Mutations in a nanobody designed against a Roseobacteraceae antibiotic biosynthesis monooxygenase

Target, antibiotic biosynthesis monooxygenase: MQDTTQNHVMETVLFKLKDGVTTDAFLKAAEASVTYVENCSGFISRRLSGAAGTQWVETIEWASLADAEAASAGLAAAEGIGDFLAAVDETSVAMHHTQVQLSLR

Starting binder, a nanobody (VHH) of 117 residues: EVQLVESGGGLVQPGGSLRLSCAASGGTFSISVVGWFRQAPGKEREFVAAIARLNGETAYADSVKGRFTISADNSKNTAYLQMNSLKPEDTAVYYCAKLGRLTFSDWGQGTLVTVSS

Co-folded model of the target and the binder:
């Protein structure tokens, strides 16, 4: 059954942490983003992978591109998000939105 | 290569209004989430408002709710910040930026808003 994924979008964000930020410190800061993202309209799933000193990858599945955009618009106003955003090396960030074409279990 | 250019700043009396514009040029984007930030002298840059241009969803800092309205004209790749009931504490350089998941990028040069009698 694929009819519920027809408009689904994968949001993929590639980034690195600022020098000196440990994996544990980053994951503690990311707790605010977990609460925010889970309560966003259209949220389906999220994976965040990486380690300090390496490439990080975040993938979020959204019900639509509009849902992904609305979540981005609200992020700067989310409670407690400042430490999470400050940990990221802004110059390293690349973001992609791609339509889900095939989904297997 | 997206460049954001702010305009519309100026001197205005308390209680007055201004409309700021944030125009995008260069590059092609498939997503456009734009935000306004401001920085008063000696203070850190702070969030003001954001809009997801695809469906019009907005977010505002508490200090400006009810007074400021963000909007967009998607045909012109432009976002607007209507600022009403301006107060001296709204005095700042106003910047627009592209909002991504984890960062704010493509900052404009800023436009100065001065609210004073």

Residues were numbered sequentially along each chain, without an antibody scheme. At the start, the binder's CDR1 and CDR2 loops and framework Phe47 lay against an alanine-rich helical stretch of the target, from Leu65 to Ala77. CDR3 reached target strand residues Glu11, Val13 and Phe15 and the segment from Phe84 to Val93. All structures and binding outcomes described here were computed, not measured. Each design was made from the best one so far, called the template.

According to the prediction, Ala50Val with Leu102Phe made the binder worse at holding the target. Binder Ala50 had rested on target Ala73, and binder Leu102 among target Val13, Phe15, Phe84 and Val88. Both mutations kept nonpolar character but added bulk, which may have crowded these sites. The variant could not be placed reliably, so its contacts were unknown.

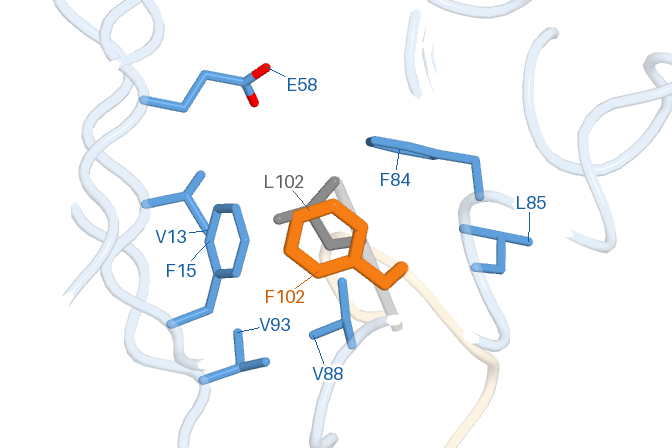
Binder Leu102Phe, with the old side chain in gray, the new one in orange, and target residues including Val13, Phe15, Phe84 and Val88 in blue. Only one of the repeated predictions is pictured each time, with dashes for its possible hydrogen bonds; some don't hold up in repeat predictions, and the text doesn't count them.

For predicted binding, the combination of Ala52Leu, Leu54Ile and Gly100Arg was very harmful. In CDR2, Ala52 had contacted target Glu69 and Ala70, and Leu54 target Leu65, Ala66 and Glu69, while Gly100 in CDR3 had grazed target Ser72 and Met95. Enlarging two small residues could have obstructed docking, but no dependable complex emerged to show this.

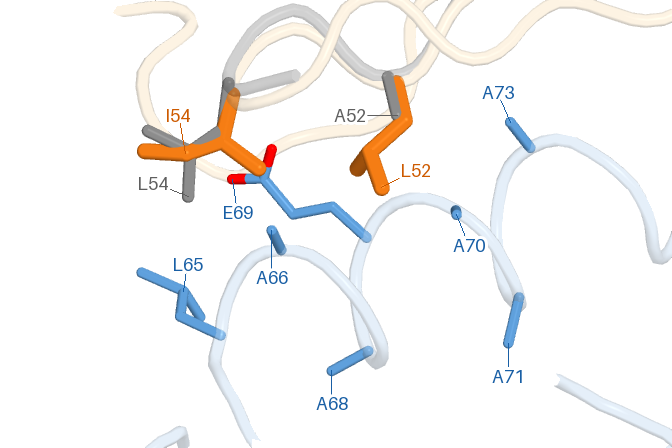
Binder Leu54Ile and Ala52Leu near target Leu65, Ala66, Glu69 and Ala70, with the variant laid onto the earlier pose.

Swapped into the template alone, Leu54Arg severely impaired modelled binding. The mutation put a charge where leucine had offered a nonpolar surface to target Leu65 and Ala66. Arginine could in principle pair with target Glu69, but the binder's position was uncertain, leaving the loss unexplained.

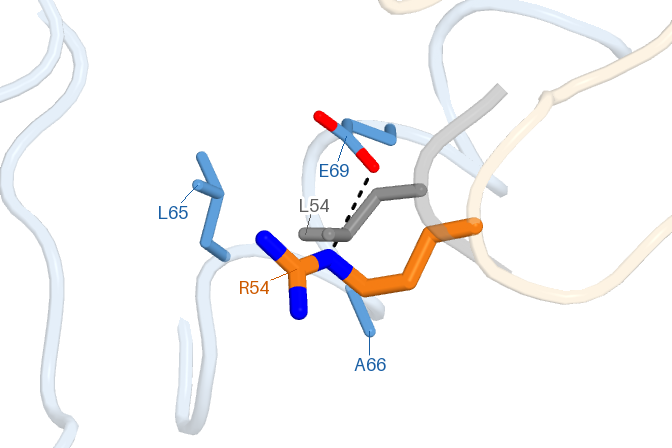
Binder Leu54Arg beside target Leu65, Ala66 and Glu69.

For the Glu57Gln variant, the predicted strength of binding grew, and it became the template. This CDR2 residue lay against target Ala70 both before and after, so its contacts did not explain the gain. Glutamine has nearly the shape of glutamate without the charge, which might suit a helix bearing the acidic target Glu69.

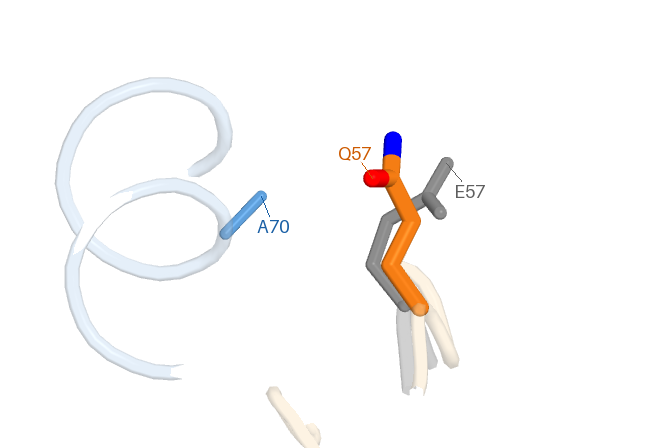
Binder Glu57Gln beside target Ala70.

Per the model, Ala52Phe with Asn55Phe probably lowered affinity greatly. Binder Ala52 had met target Glu69 and Ala70, and binder Asn55 target Ala66. No trustworthy arrangement was found for the variant, perhaps because CDR2 lay too close to the helix to admit two aromatic rings.

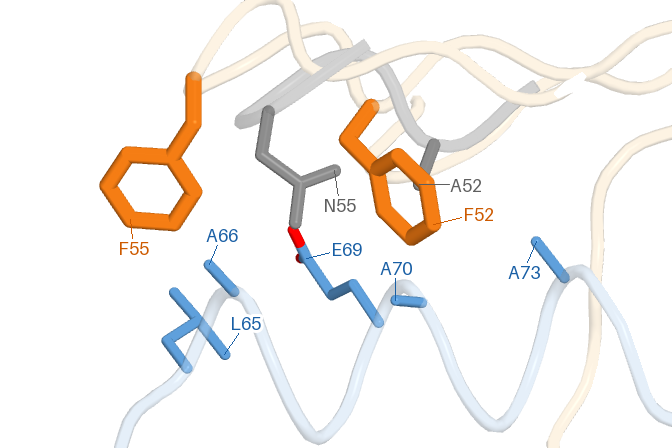
Binder Ala52Phe and Asn55Phe near target Ala66, Glu69 and Ala70.

With the template as the baseline, Val33Ile, Leu54Phe and Arg101Lys together sharply lowered computed affinity. Binder Val33 had touched target Glu69, Ser72 and Ala73, along the helix from the Leu65 patch covered by binder Leu54. Binder Arg101 had formed salt bridges with target Glu11 and Glu58. Lysine retained the charge, but without a reliable complex neither the fate of those bridges nor the responsible mutation could be established.

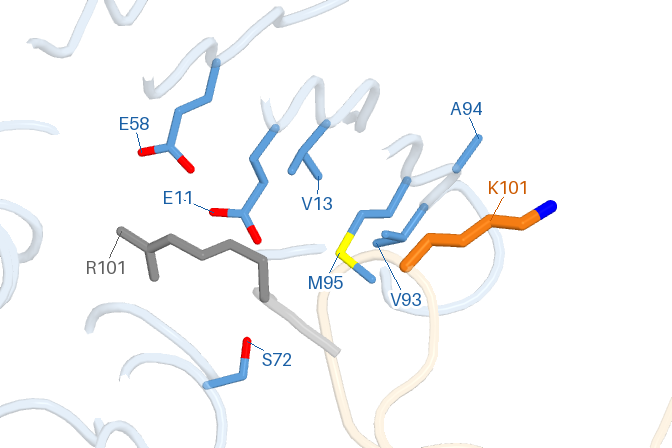
Binder Arg101Lys near target Glu11, Val13 and Glu58, with the variant laid onto the earlier pose.

According to the prediction, Val33Trp with Leu102Phe made the binder much worse at holding the target. Large rings replaced aliphatic side chains facing both the target helix and the hydrophobic patch around target Phe15. Crowding was plausible, although the new contacts could not be determined.

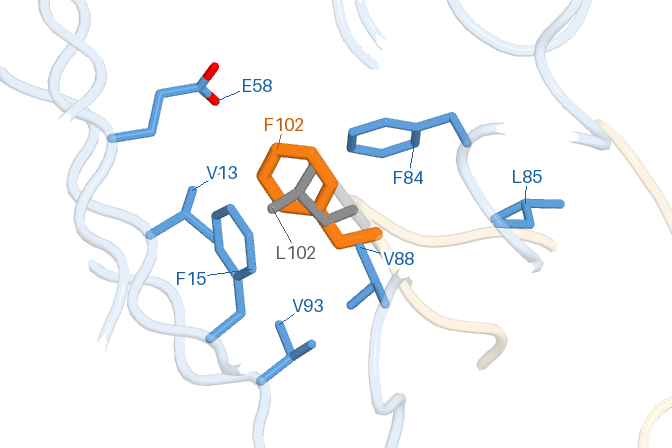
Binder Leu102Phe among target Val13, Phe15, Phe84, Leu85 and Val88.

For modelled binding, Gly100Asp was harmful. Where glycine had only skirted target Ser72 and Met95, aspartate pressed against Met95, and binder Asn55 lost its contact with target Ala66. A carboxylate is a poor partner for methionine, and the added side chain may also have shifted the binder.

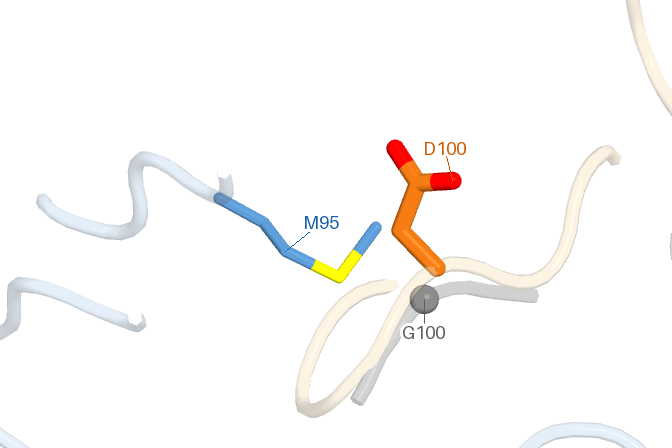
Binder Gly100Asp beside target Met95.

Introduced into the template, Ser32Met, Asn55Trp and Leu102Tyr greatly impaired predicted binding. Binder Ser32 had been hydrogen-bonded to target Glu69, while the other two residues had faced target Ala66 and the hydrophobic patch, respectively. All three replacements were larger, but the complex was too uncertain to assign a cause.

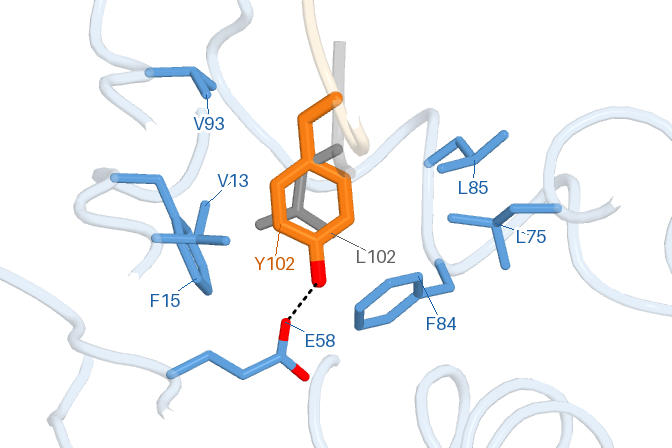
Binder Leu102Tyr near target Val13, Phe15, Leu75 and Phe84.

For the variant combining Ser32Gly, Val34Met and Arg101Trp, the predicted strength of binding grew greatly, and all three mutations entered the template. Binder Arg101 had paired with target Glu11 and Glu58, but close to the like charge of target Arg46. Tryptophan instead nestled against target Glu11, Val13, Tyr36, Val37, Glu58, Ile60, Ala71 and Leu75, with a hydrogen bond to Glu58 and a backbone hydrogen bond to Ser72. Binder Gly32 gave up the hydrogen bond to target Glu69, and binder residue 34 had no persistent target contact in either form. Binder Val33 also lost target Ser72, and binder Phe104 lost target Ala76. An indole filling a largely nonpolar pocket while satisfying an acid was the likeliest source of the gain, although no design isolated it.

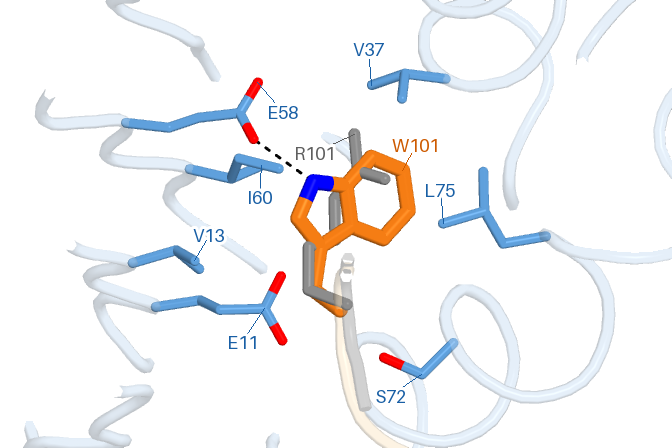
Binder Arg101Trp among target Glu11, Val13, Val37, Glu58, Ile60, Ser72 and Leu75.

Relative to this template, Leu54Arg with Leu99Val raised computed affinity, and both were carried forward. Binder Arg54 kept leucine's contacts with target Leu65 and Ala66 and formed a salt bridge with target Glu69. Binder residue 99 only brushed target Ser72 before and after. The salt bridge offered a plausible explanation, but Leu54Arg alone had been very unfavorable in the starting design. Any benefit therefore seemed to depend on Val99 or on the mutations acquired in between.

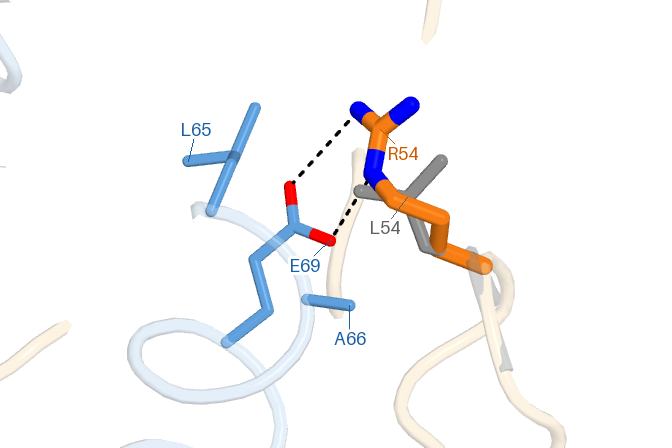
Binder Leu54Arg with target Leu65, Ala66 and Glu69.

Per the model, Gly100Val probably lowered affinity by a wide margin. Valine leaned on target Met95, which glycine had scarcely reached. Binder Trp101 lost target Tyr36 and Ala71, binder Leu102 exchanged target Phe15 for Leu75 and Leu85, and binder Thr103 gained target Glu90. Together with the aspartate result, this suggested that the loop needed glycine's small size or backbone freedom.

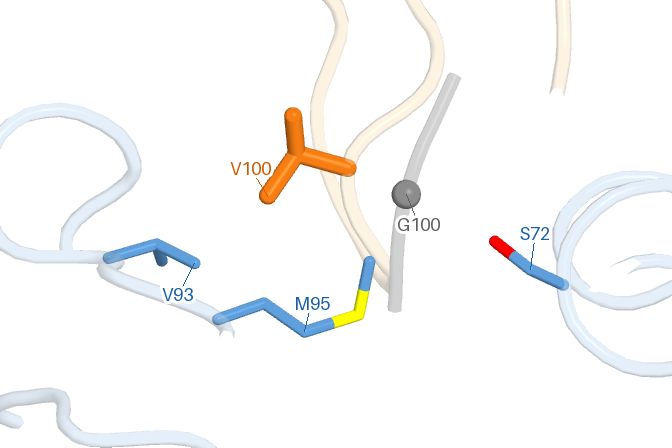
Binder Gly100Val near target Ser72, Val93 and Met95.

According to the prediction, Leu102Tyr with Phe104Arg left the binder far less able to hold the target. Tyrosine lost leucine's contacts with target Val13, Phe15 and Phe84, lying instead against Leu85, Val88 and Val93. Binder Phe104 had hardly reached target Glu90, whereas arginine contacted target Glu90, Thr91 and Val93 and hydrogen-bonded to the Thr91 backbone. Binder Trp101 lost its backbone hydrogen bond to target Ser72. The new contacts apparently did not compensate for disturbing the hydrophobic anchors.

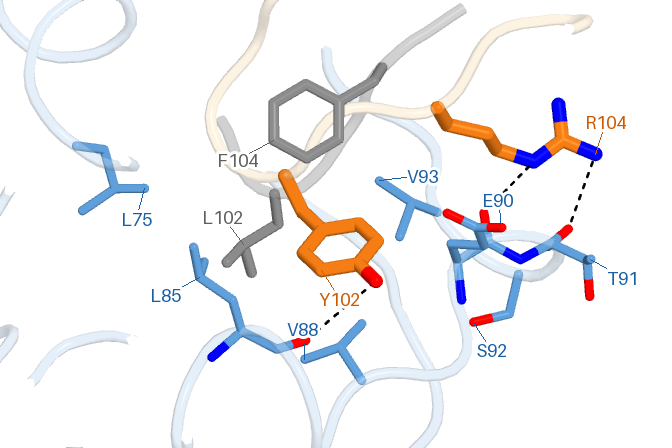
Binder Leu102Tyr and Phe104Arg near target Leu85, Val88, Glu90, Thr91 and Val93.

For expected binding, Ala59Tyr, Val99Leu and Trp101Phe were jointly very harmful. Binder Tyr59 firmed up alanine's marginal contacts with target Ala73 and Gly74 and hydrogen-bonded to the target Ala70 backbone, while binder Leu99 made no lasting contact. Phenylalanine, smaller than tryptophan and lacking its ring NH, retained only target Val37, Ile60 and Leu75, and the hydrogen bonds disappeared. Binder Arg54 gained packing against target Glu69, but binder Leu102 lost target Val88. An underfilled pocket was the likely cause, though it was not tested separately.

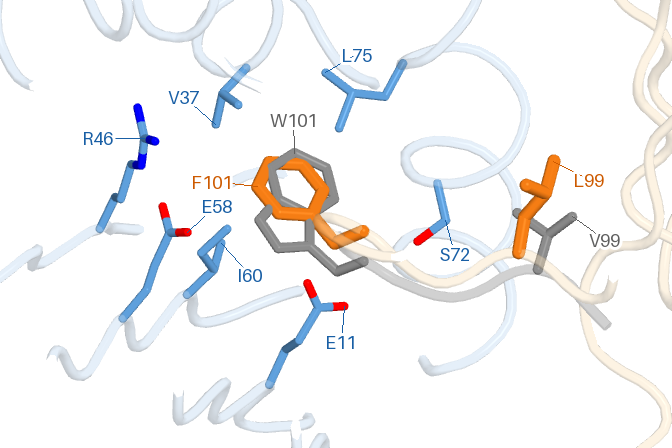
Binder Trp101Phe and Val99Leu with target Val37, Glu58, Ile60, Ser72 and Leu75.

Swapped into the template, Gly100Phe, Leu102Arg and Phe104Leu severely impaired modelled binding. Binder Phe100 settled on target Val93 and Met95. Binder Arg102 left the hydrophobic patch, as might be expected of a charged side chain, and hydrogen-bonded to the target Ala76 backbone. Binder Leu104 had no consistent partner, and binder Trp101 gained target Phe84 but lost Tyr36, Val37 and Ala71, suggesting that CDR3 had been displaced.

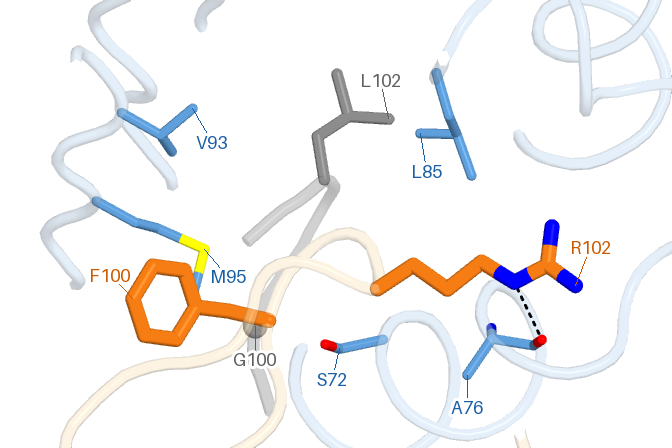
Binder Leu102Arg and Gly100Phe near target Ala76, Val93 and Met95, with the old binder laid onto the new pose.

For the variant carrying Gly32Ser, Val99Thr and Gly100Lys, the predicted strength of binding shrank greatly. Binder Ser32 made a backbone hydrogen bond to target Glu69, which glycine had merely grazed. Binder Thr99 and Lys100 remained as peripheral as their predecessors, just reaching target Met95 and Ser72, respectively. These contacts did not explain the loss, although it agreed with the other replacements of Gly100.

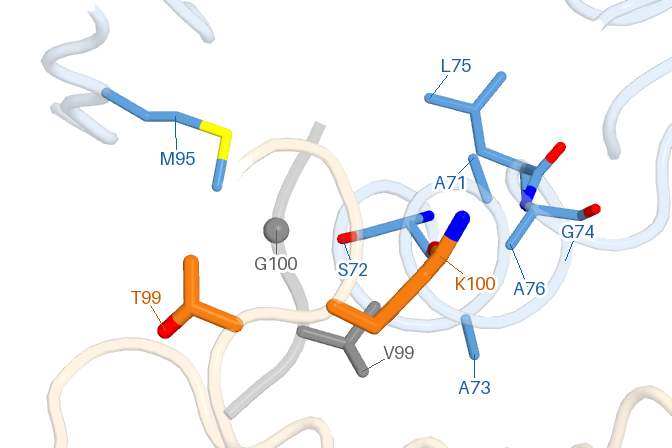
Binder Gly100Lys and Val99Thr near target Ser72, Leu75 and Met95, with the old binder laid onto the new pose.

The best design overall carried Ser32Gly, Val34Met, Leu54Arg, Glu57Gln, Leu99Val and Arg101Trp. It was predicted to bind far better than the starting nanobody, and its interface was modelled with confidence.

Final binder: EVQLVESGGGLVQPGGSLRLSCAASGGTFSIGVMGWFRQAPGKEREFVAAIARRNGQTAYADSVKGRFTISADNSKNTAYLQMNSLKPEDTAVYYCAKVGWLTFSDWGQGTLVTVSS

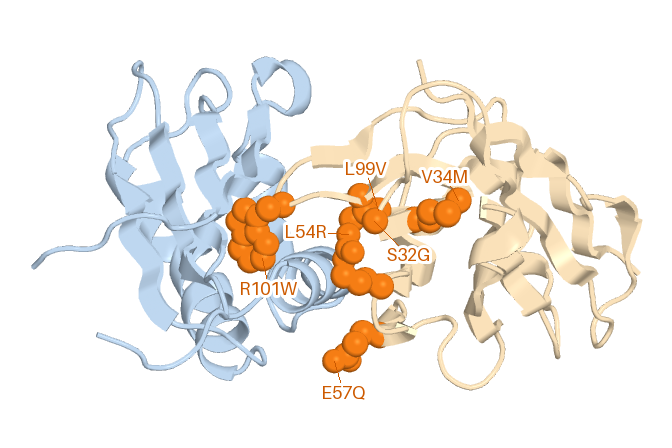
The whole final complex, with the target in pale blue, the binder in pale orange and the side chains that differ from the start as orange spheres.

The predictions favored a binder anchored by Gly100, Trp101 and Leu102 in CDR3. Position 101 appeared to need a large ring with a hydrogen-bond donor, to fill the pocket around target Val37, Ile60 and Leu75 and engage target Glu58. Position 102 was best served by leucine against target Val13, Phe15, Phe84 and Val88. Phenylalanine, tyrosine and arginine there occurred only in poorer designs, though always with other mutations. Position 100 was best left as glycine despite its minimal contact.

Along the target helix, the predictions favored small side chains at binder Val33, Ala50 and Ala52 and neutral glutamine over glutamate at binder position 57, with framework Phe47 covering target Ala76 and Ala77. Binder Arg54, paired with target Glu69, was favored only in the later background containing Trp101 and Val99. The changes to avoid were added bulk facing the helix, any side chain at binder position 100, and new peripheral contacts obtained at the expense of the CDR3 anchors.